# A two-helix minibinder against deoxyribose-phosphate aldolase

We start with a 72-residue minibinder that lays two helices across a patch of helices and loops on its target, deoxyribose-phosphate aldolase from Bacteroidota.

Here is the target: MLTMDKKAVSASEIAGLIDISAVKTESDLKAVNEIIEAAKTHRFICVFPMPGFLEHTIERLKDDSGVLVGGVVGFPSGGESTATKIFQAKENVAKGCDEVDMVMNVAKLKSGLFEEVLEDIIAVRKAIAPMPLKVIIETPLLEESEIAEASRIVMASGADFVKTGTGWSGATTLRHVEIIKAEVGDNVKIKVAGGVRDLDTLLAMRDMGACRFGIGKEAAINIMESLDGKSNGYA

And here is the starting design: RRRRRRRFLREAAEKYAKNFLYLMAKARERNKKNGKDGDDKDAKKRKFDERYLKVMFSYILELFEEIEEEER

In silico complex, binder last:
Amino acid sequence: MLTMDKKAVSASEIAGLIDISAVKTESDLKAVNEIIEAAKTHRFICVFPMPGFLEHTIERLKDDSGVLVGGVVGFPSGGESTATKIFQAKENVAKGCDEVDMVMNVAKLKSGLFEEVLEDIIAVRKAIAPMPLKVIIETPLLEESEIAEASRIVMASGADFVKTGTGWSGATTLRHVEIIKAEVGDNVKIKVAGGVRDLDTLLAMRDMGACRFGIGKEAAINIMESLDGKSNGYA
Amino acid sequence: RRRRRRRFLREAAEKYAKNFLYLMAKARERNKKNGKDGDDKDAKKRKFDERYLKVMFSYILELFEEIEEEER
């Protein structure tokens, strides 16, 4: 009986891995309210709006202790000054977010300015400790050696997660996660964002070592519905 | 409150120390593969690892200073 994988998954297990987001430029109040309601219905672990709707999102979820709210910093480019990132991170914390996702300075990483990239992340880490911090390295824009380097930098910074992408620059691949995992081992958690549109993809990334997933509304709901509808062959 | 902050600082210091040692071990393993007295490419990689370690070490010292302040 050990020839079969016993990794049966429940809807609650999968929902607890999903950070549902509305982080496109055009994500309006309707889009934000829709991910809030989806998170309350499906029990997704966290909701991520763009900065202009952070306070609204926190207020709408203040009486729901089971759904967290995340704030973004330097999103999506990562090119803001360190002082600007610190200000934004402190602002997110003061408003009451539960987690922070920042974007690495991708352009400096590609320029070989690795100490500056590390110092930028450490400055944000220090400014908001003990807040959970995830660092987006934007893997679709990086060569494999750059992914490995960025992963080591995030680990050196003391951030809690390496996050693969913003969703703006393409999909995360299994190879991206493999490189990250090889560099950080169990010392840094992995969040995947970008291109997770179905349950099979989510599970493949999880088996590779990812434990959080940034997913837009349509894909998140479709994933949950695929868990409920597997036995329903009828239209 | 003070006990919760002290616990956080100690856990953070432990985390950074663990990450520091892990990165040192990986750097030493790369140096073994390429030799300590390899060509200029290997020397550049060793210098880079040392720069990371200096930044991490500085922050670890800051964490220990904060722990000492909380113990007063």
């Amino acid at each position: 009986m050990l020839t079969m994988d016993k990794k049966a998954v429940s809807a609650s297990e999968i929902a607890g891995l999903i950070d549902i987001s509305a982080v496109k430029t055009e994500s309006d109040l309707k889009a934000v309210n829709e991910i809030i309601e989806a998170a309350k219905t499906h029990r997704f672990i966290c909701v991520f709006p763009m900065p202009g709707f952070l306070e609204h999102t926190i207020e709408r979820l203040k009486d729901d202790s089971g759904v967290l709210v995340g704030g973004v910093v330097g999103f999506p480019s990562g090119g803001e000054s360190t002082a600007t990132k610190i200000f934004q991170a402190k602002e997110n914390v003061a408003k009451g977010c539960d987690e922070v996702d920042m974007v690495m300075n991708v352009a400096k990483l590609k320029s070989g300015l690795f100490e500056e990239v590390l110092e930028d992340i450490i400055a944000v880490r220090k400014a908001i400790a003990p807040m959970p911090l995830k660092v987006i390295i934007e893997t679709p824009l990086l060569e494999e050696s750059e992914i490995a380097e960025a992963s080591r930098i995030v680990m050196a910074s003391g951030a809690d997660f390496v996050k693969t992408g913003t969703g703006w620059s393409g999909a995360t691949t299994l190879r991206h996660v493999e490189i990250i995992k090889a560099e950080v081992g169990d010392n840094v958690k992995i969040k995947v964002a970008g291109g997770v549109r179905d349950l099979d993809t989510l599970l493949a990334m999880r088996d590779m070592g990812a434990c959080r997933f940034g997913i837009g509304k349509e894909a998140a709901i479709n994933i949950m519905e695929s868990l409920d509808g597997k036995s329903n062959g009828y239209a | 409150r003070r006990r919760r902050r002290r616990r956080f600082l100690r856990e953070a210091a432990e985390k950074y120390a663990k990450n520091f040692l892990y990165l040192m071990a990986k750097a030493r393993e790369r140096n073994k593969k390429n030799g300590k007295d390899g060509d200029d490419k290997d020397a550049k990689k060793r210098k880079f690892d040392e720069r990371y370690l200096k930044v991490m070490f500085s922050y670890i010292l800051e964490l220990f200073e904060e722990i000492e302040e909380e113990e007063r």

Binder helix 1 runs along target residues M155 to D160, making hydrogen bonds to their backbone. Helix 2 covers the target's F114, L118 and I122, with salt bridges on either side. Every residue we mention above 100 belongs to the target, and the rest to the binder.

All structures and binding outcomes here come from computation, not experiment. Each design makes substitutions in the running best and is compared with it.

## The middle of the site and its rim

We begin with L23M on helix 1, where leucine rests against target R152, M155 and A156. After this substitution, the binder is predicted to match the running best in affinity, so we keep the start. Methionine still meets M155 and A156, and probably does much the same nonpolar job.

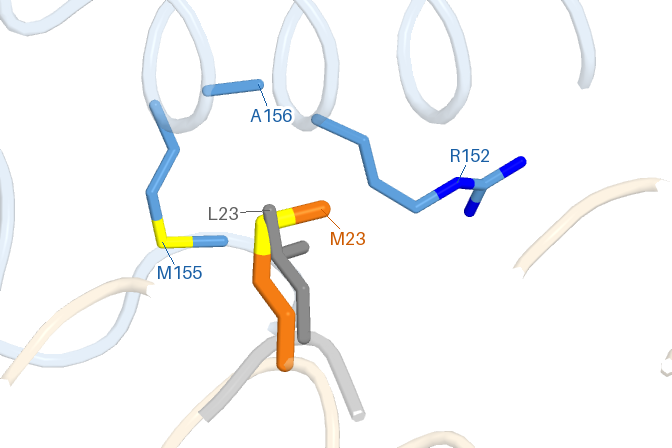
L23M beside target R152, M155 and A156, with the old side chain gray, the new one orange and target residues blue. These views use one predicted model apiece and draw its polar contacts as dashes; the discussion ignores those that don't recur across predictions.

Now take F8M, R51K and Y59F. F8 lies on target A129 and P130, R51 forms a salt bridge with E115, and Y59 covers I122 and K126. Following these substitutions, the modelled complex is less stable. The binder cannot be placed reliably, so we have no contacts to explain why.

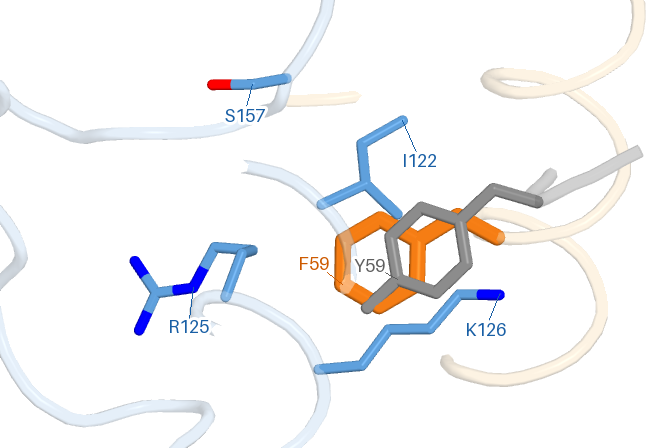
Y59F near target I122, R125, K126 and S157.

K15F, R51N and E62Q replace the salt-bridge partners of target D160, E115 and K126, respectively. K15 also hydrogen-bonds to the backbone of G158 and A159. When these are introduced, the predicted complex is weaker. Its geometry is uncertain, though removing so much charge pairing at once is a plausible cause.

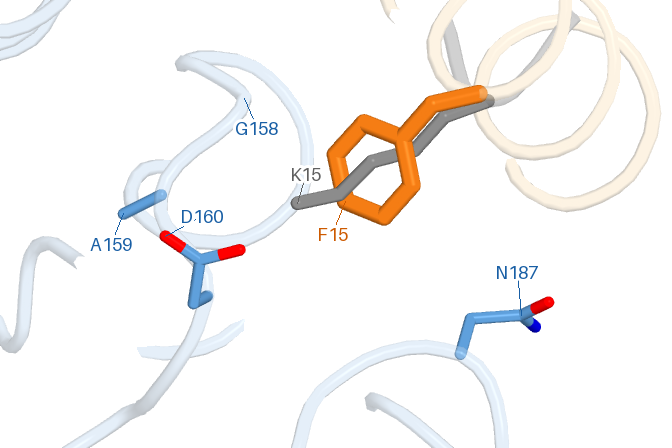
K15F near target G158, A159, D160 and N187.

Next, L23M returns with F48S and E71D. L23 sits as before, F48 leans on target F114, and E71 has no lasting contact. Were the binder to take these on, the expected result would be improved binding, so we carry all three forward. M23 reaches R152, M155 and A156, S48 only grazes F114 and E149, and D71 stays free. Since L23M alone was neutral, the gain presumably involves the others, but the contacts don't explain it.

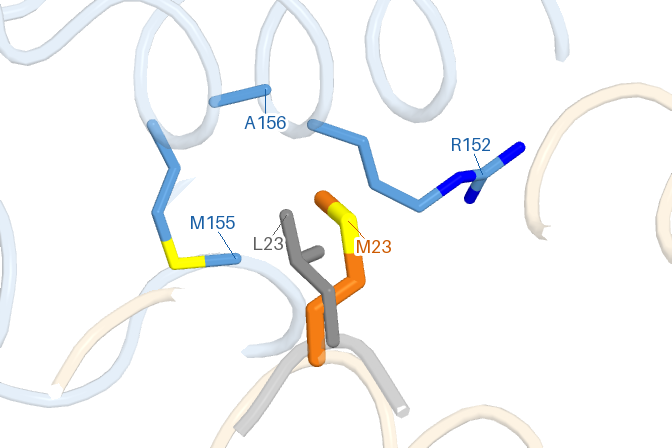
L23M against target R152, M155 and A156.

## Along helix 2

M56V and Y59V shrink the side chains lying on target A156 and K126. Predicted affinity for this variant goes up, and it becomes the running best. V56 still meets A156, V59 has no stable partner, and S48 gains a hydrogen bond to target E149. Perhaps smaller side chains let the helix settle differently, though we can't separate their effects.

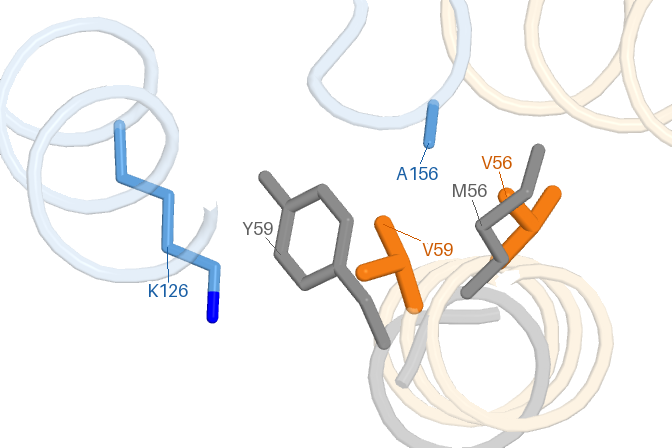
M56V and Y59V with target K126 and A156.

Consider K26L, S48P and R51E. K26 hydrogen-bonds to the backbone of target A182, S48 bonds to E149, and R51 pairs with E115. This set is likely detrimental to binding, relative to the running best. Both hydrogen bonds disappear and E51 faces a like charge in E115, although K15 gains backbone bonds to G158 and A159. Repulsion, lost bonds and a proline in the helix could each contribute.

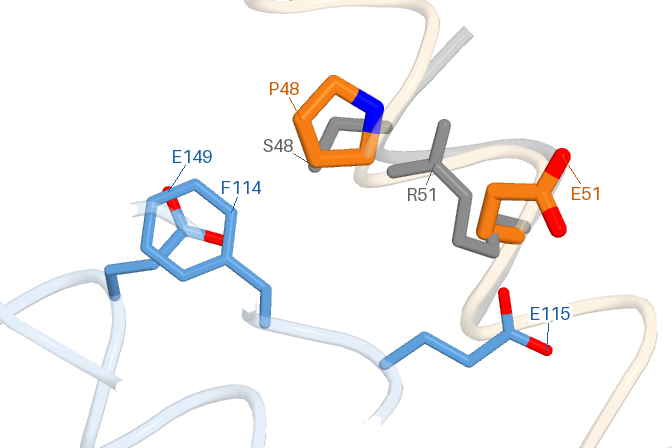
R51E and S48P near target F114, E115 and E149.

V55I adds a carbon to a side chain that sits on target L118. After this substitution, the binder is expected to show parity with the running best, so valine stays. I55 reaches E115 as well, and V59 now meets I122, but the extra contact apparently adds little.

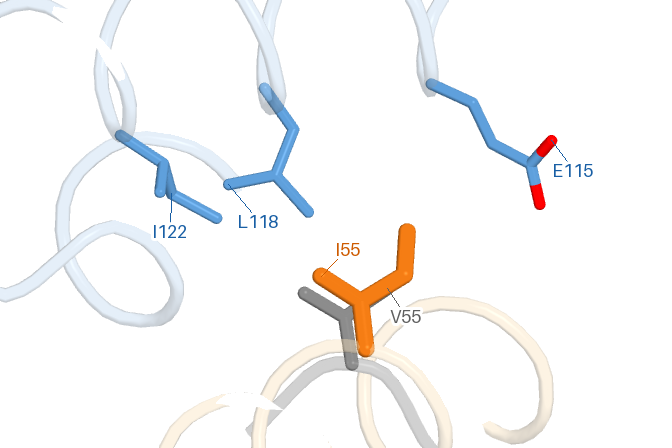
V55I among target E115, L118 and I122.

Now we pair K26L with Y52K. K26 holds the target's A182 backbone, while Y52 nestles among F114, L118, E149, R152 and I153 and hydrogen-bonds to E149. Following these substitutions, the complex is predicted to be far less stable. No dependable arrangement emerges. Lysine is probably a poor replacement for a ring in that largely nonpolar pocket, but K26L may share the blame.

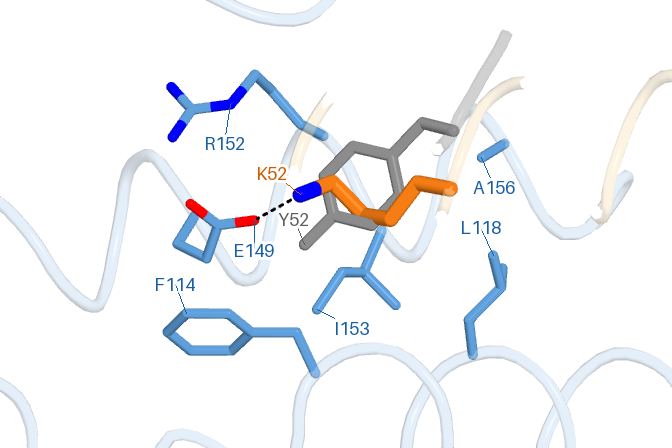
Y52K amid target F114, L118, E149, R152, I153 and A156.

## The target's loops and neighbouring helices

F8D puts an acid where a ring lies on target A129 and P130. When it is introduced, the modelled complex is tighter, and we keep it. D8 touches only P130, so contacts offer no clear reason. An acid may simply suit the arginine-rich start of this helix.

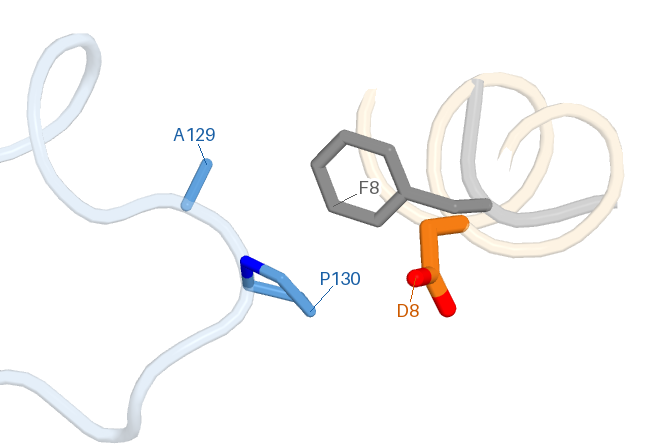
F8D beside target A129 and P130.

D8S, V56T and V59S each bring in a hydroxyl. D8 rests on target P130, V56 on A156, and V59 brushes I122. Were the binder to adopt them, we would expect a loss of binding. S8 keeps P130, but T56 only skims A156, and S59 skims R125. Poorer nonpolar packing along helix 2 is one reasonable reading.

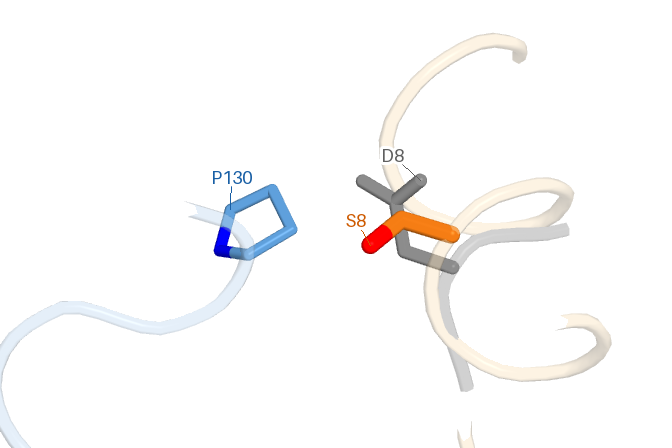
D8S next to target P130.

What about Y16H, K26R and S48E? Y16 lies over target S157 and G158, bonding to the S157 backbone. K26 bonds to A182, and S48 lightly touches F114 and E149. Predicted affinity goes down sharply. H16 loses the hydrogen bond and most of the packing, and E48 sits near the negative E149. Those costs seem to outweigh anything R26 offers by keeping A182 and adding a salt bridge to E183.

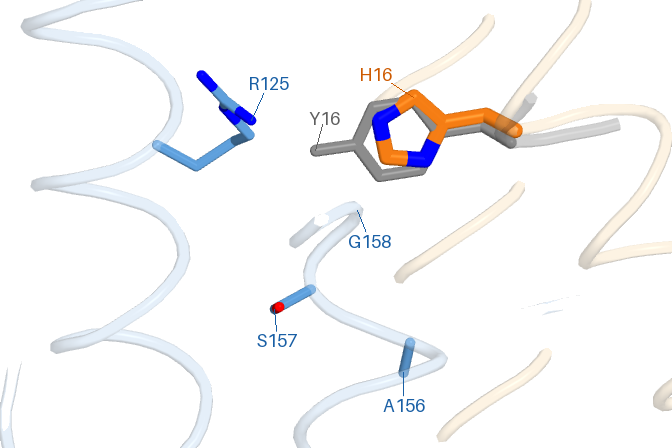
Y16H near target R125, A156, S157 and G158.

Our next design combines Y22F, K45Y, D49T and R51K. Y22 covers target M155, V184 and N187 and bonds to the G185 backbone. K45 has no regular partner, D49 grazes R152, and R51 pairs with E115. The combination is likely beneficial for binding, and it becomes the running best. F22 keeps the packing without the hydrogen bond, and K51 touches E115 without the salt bridge. Y45 now lies against R152, T49 brushes it, and binder R30 no longer holds a like charge nearby. Better surroundings for R152 may explain the gain.

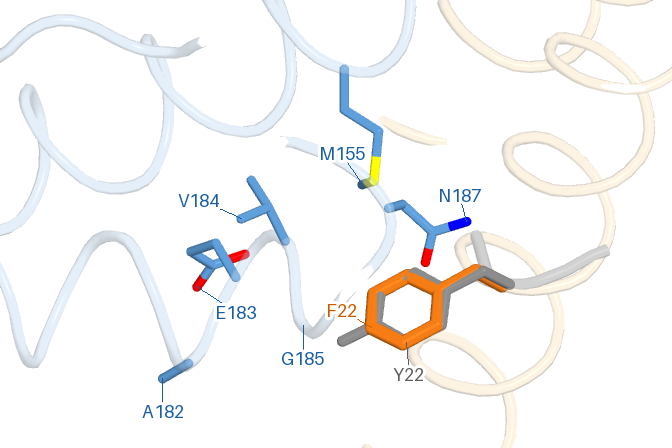
Y22F with target M155, V184, G185 and N187 among its neighbours.

Then come F22E and K44P. F22 covers target M155, V184 and N187, while K44 makes no sustained contact. After these substitutions, the binder is predicted to show a large loss in affinity. E22 gives up V184, and binder R30 approaches R152 again while pairing with E183. A charge on this nonpolar patch is probably costly, and proline may also distort helix 2.

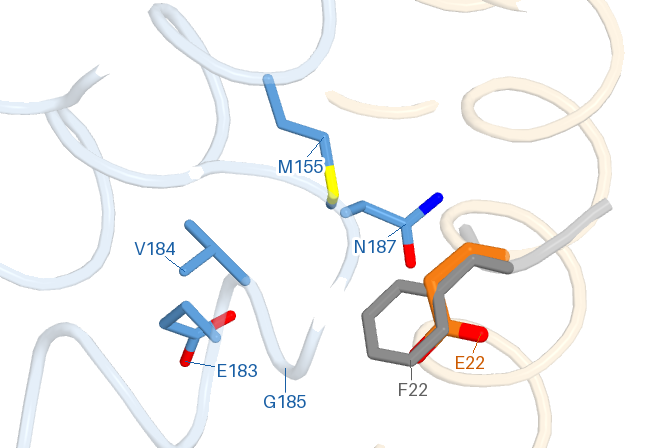
F22E near target M155, E183, V184, G185 and N187.

## The patch around target E115

Here V55I reappears with K18N and S48Q. V55 sits on target L118, K18 grazes N187, and S48 hydrogen-bonds to E149. Following these substitutions, the computed complex is more stable, and all three go forward. Q48 lies against F114 and hydrogen-bonds to E115, I55 meets E115 and L118, and N18 still only grazes N187. V55I was neutral earlier, so glutamine's reach is an attractive explanation, though it isn't tested alone.

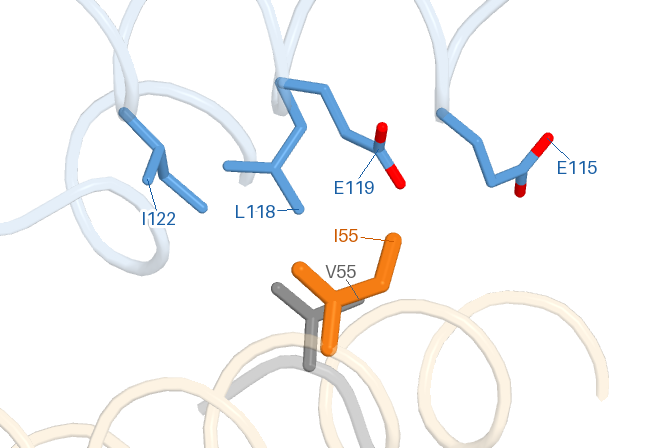
V55I beside target E115, L118, E119 and I122.

## Outside the contact surface

F20Y and D37N change one residue on each helix, neither in steady contact with the target. When they are introduced, the predicted complex is no different, and the running best stands. Neither new side chain engages the target, which probably explains the tie.

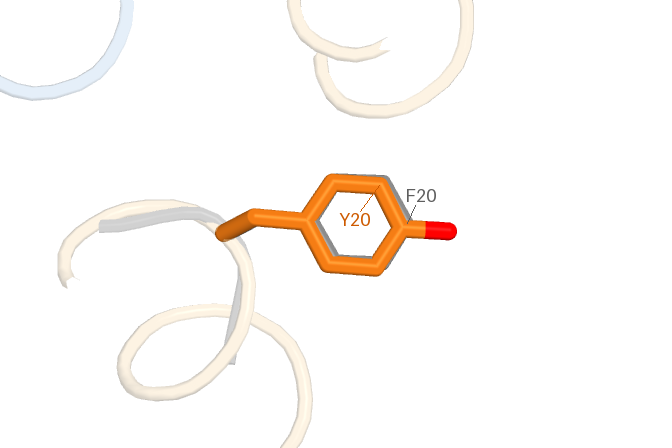
F20Y, with no target residue close enough to draw.

M24K puts a charge on helix 1, where methionine has no consistent target partner. Were the binder to take it on, we would expect no change in binding, so we leave it out. Lysine finds no partner either, suggesting this position has little role at the interface.

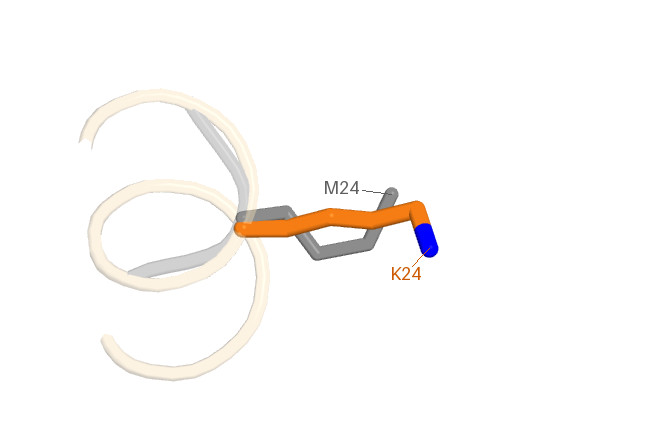
M24K, with no target residue near enough to show.

## What this target wants

The overall best is the design that added K18N, S48Q and V55I. It also carries F8D, Y22F, L23M, K45Y, D49T, R51K, M56V, Y59V and E71D. Its interface is modelled with confidence, and it is predicted to bind far better than the start.

Here is its sequence: RRRRRRRDLREAAEKYANNFLFMMAKARERNKKNGKDGDDKDAKYRKQTEKYLKIVFSVILELFEEIEEEDR

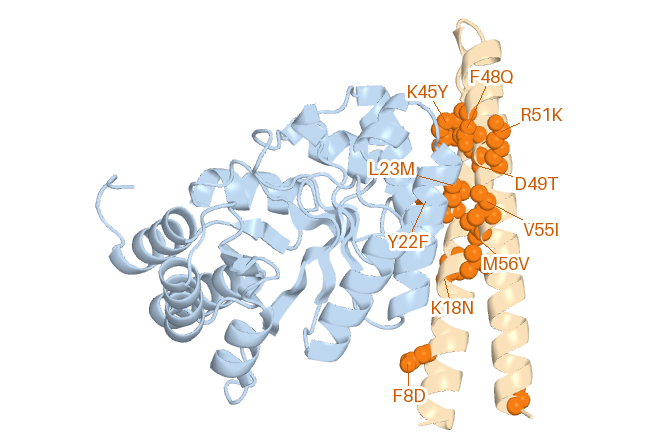
The whole final complex, with the target pale blue, the binder pale orange and side chains that differ from the start as orange spheres.

On helix 1, the predictions favor hydrogen bonds to the target's backbone: Y16 to S157, N19 to M155 and K26 to A182. They also favor a ring at 22 over M155 and V184, a nonpolar side chain at 23, and aspartate over phenylalanine at 8, the only gain traced to a single substitution.

On helix 2, they favor Y52 in the pocket between target F114 and I153, with compact nonpolar residues at 55, 56 and 59. Around that core, the best design sets Q48 and K51 against E115, and Y45 and T49 against R152. It keeps the salt bridges from K15 to D160 and from E62 to K126.

The warnings come from combined substitutions, so treat them as inferences. The predictions favor avoiding acids that face target E115 or E149, charges at binder positions 22 and 52, small polar residues at 56 and 59, and prolines within helix 2.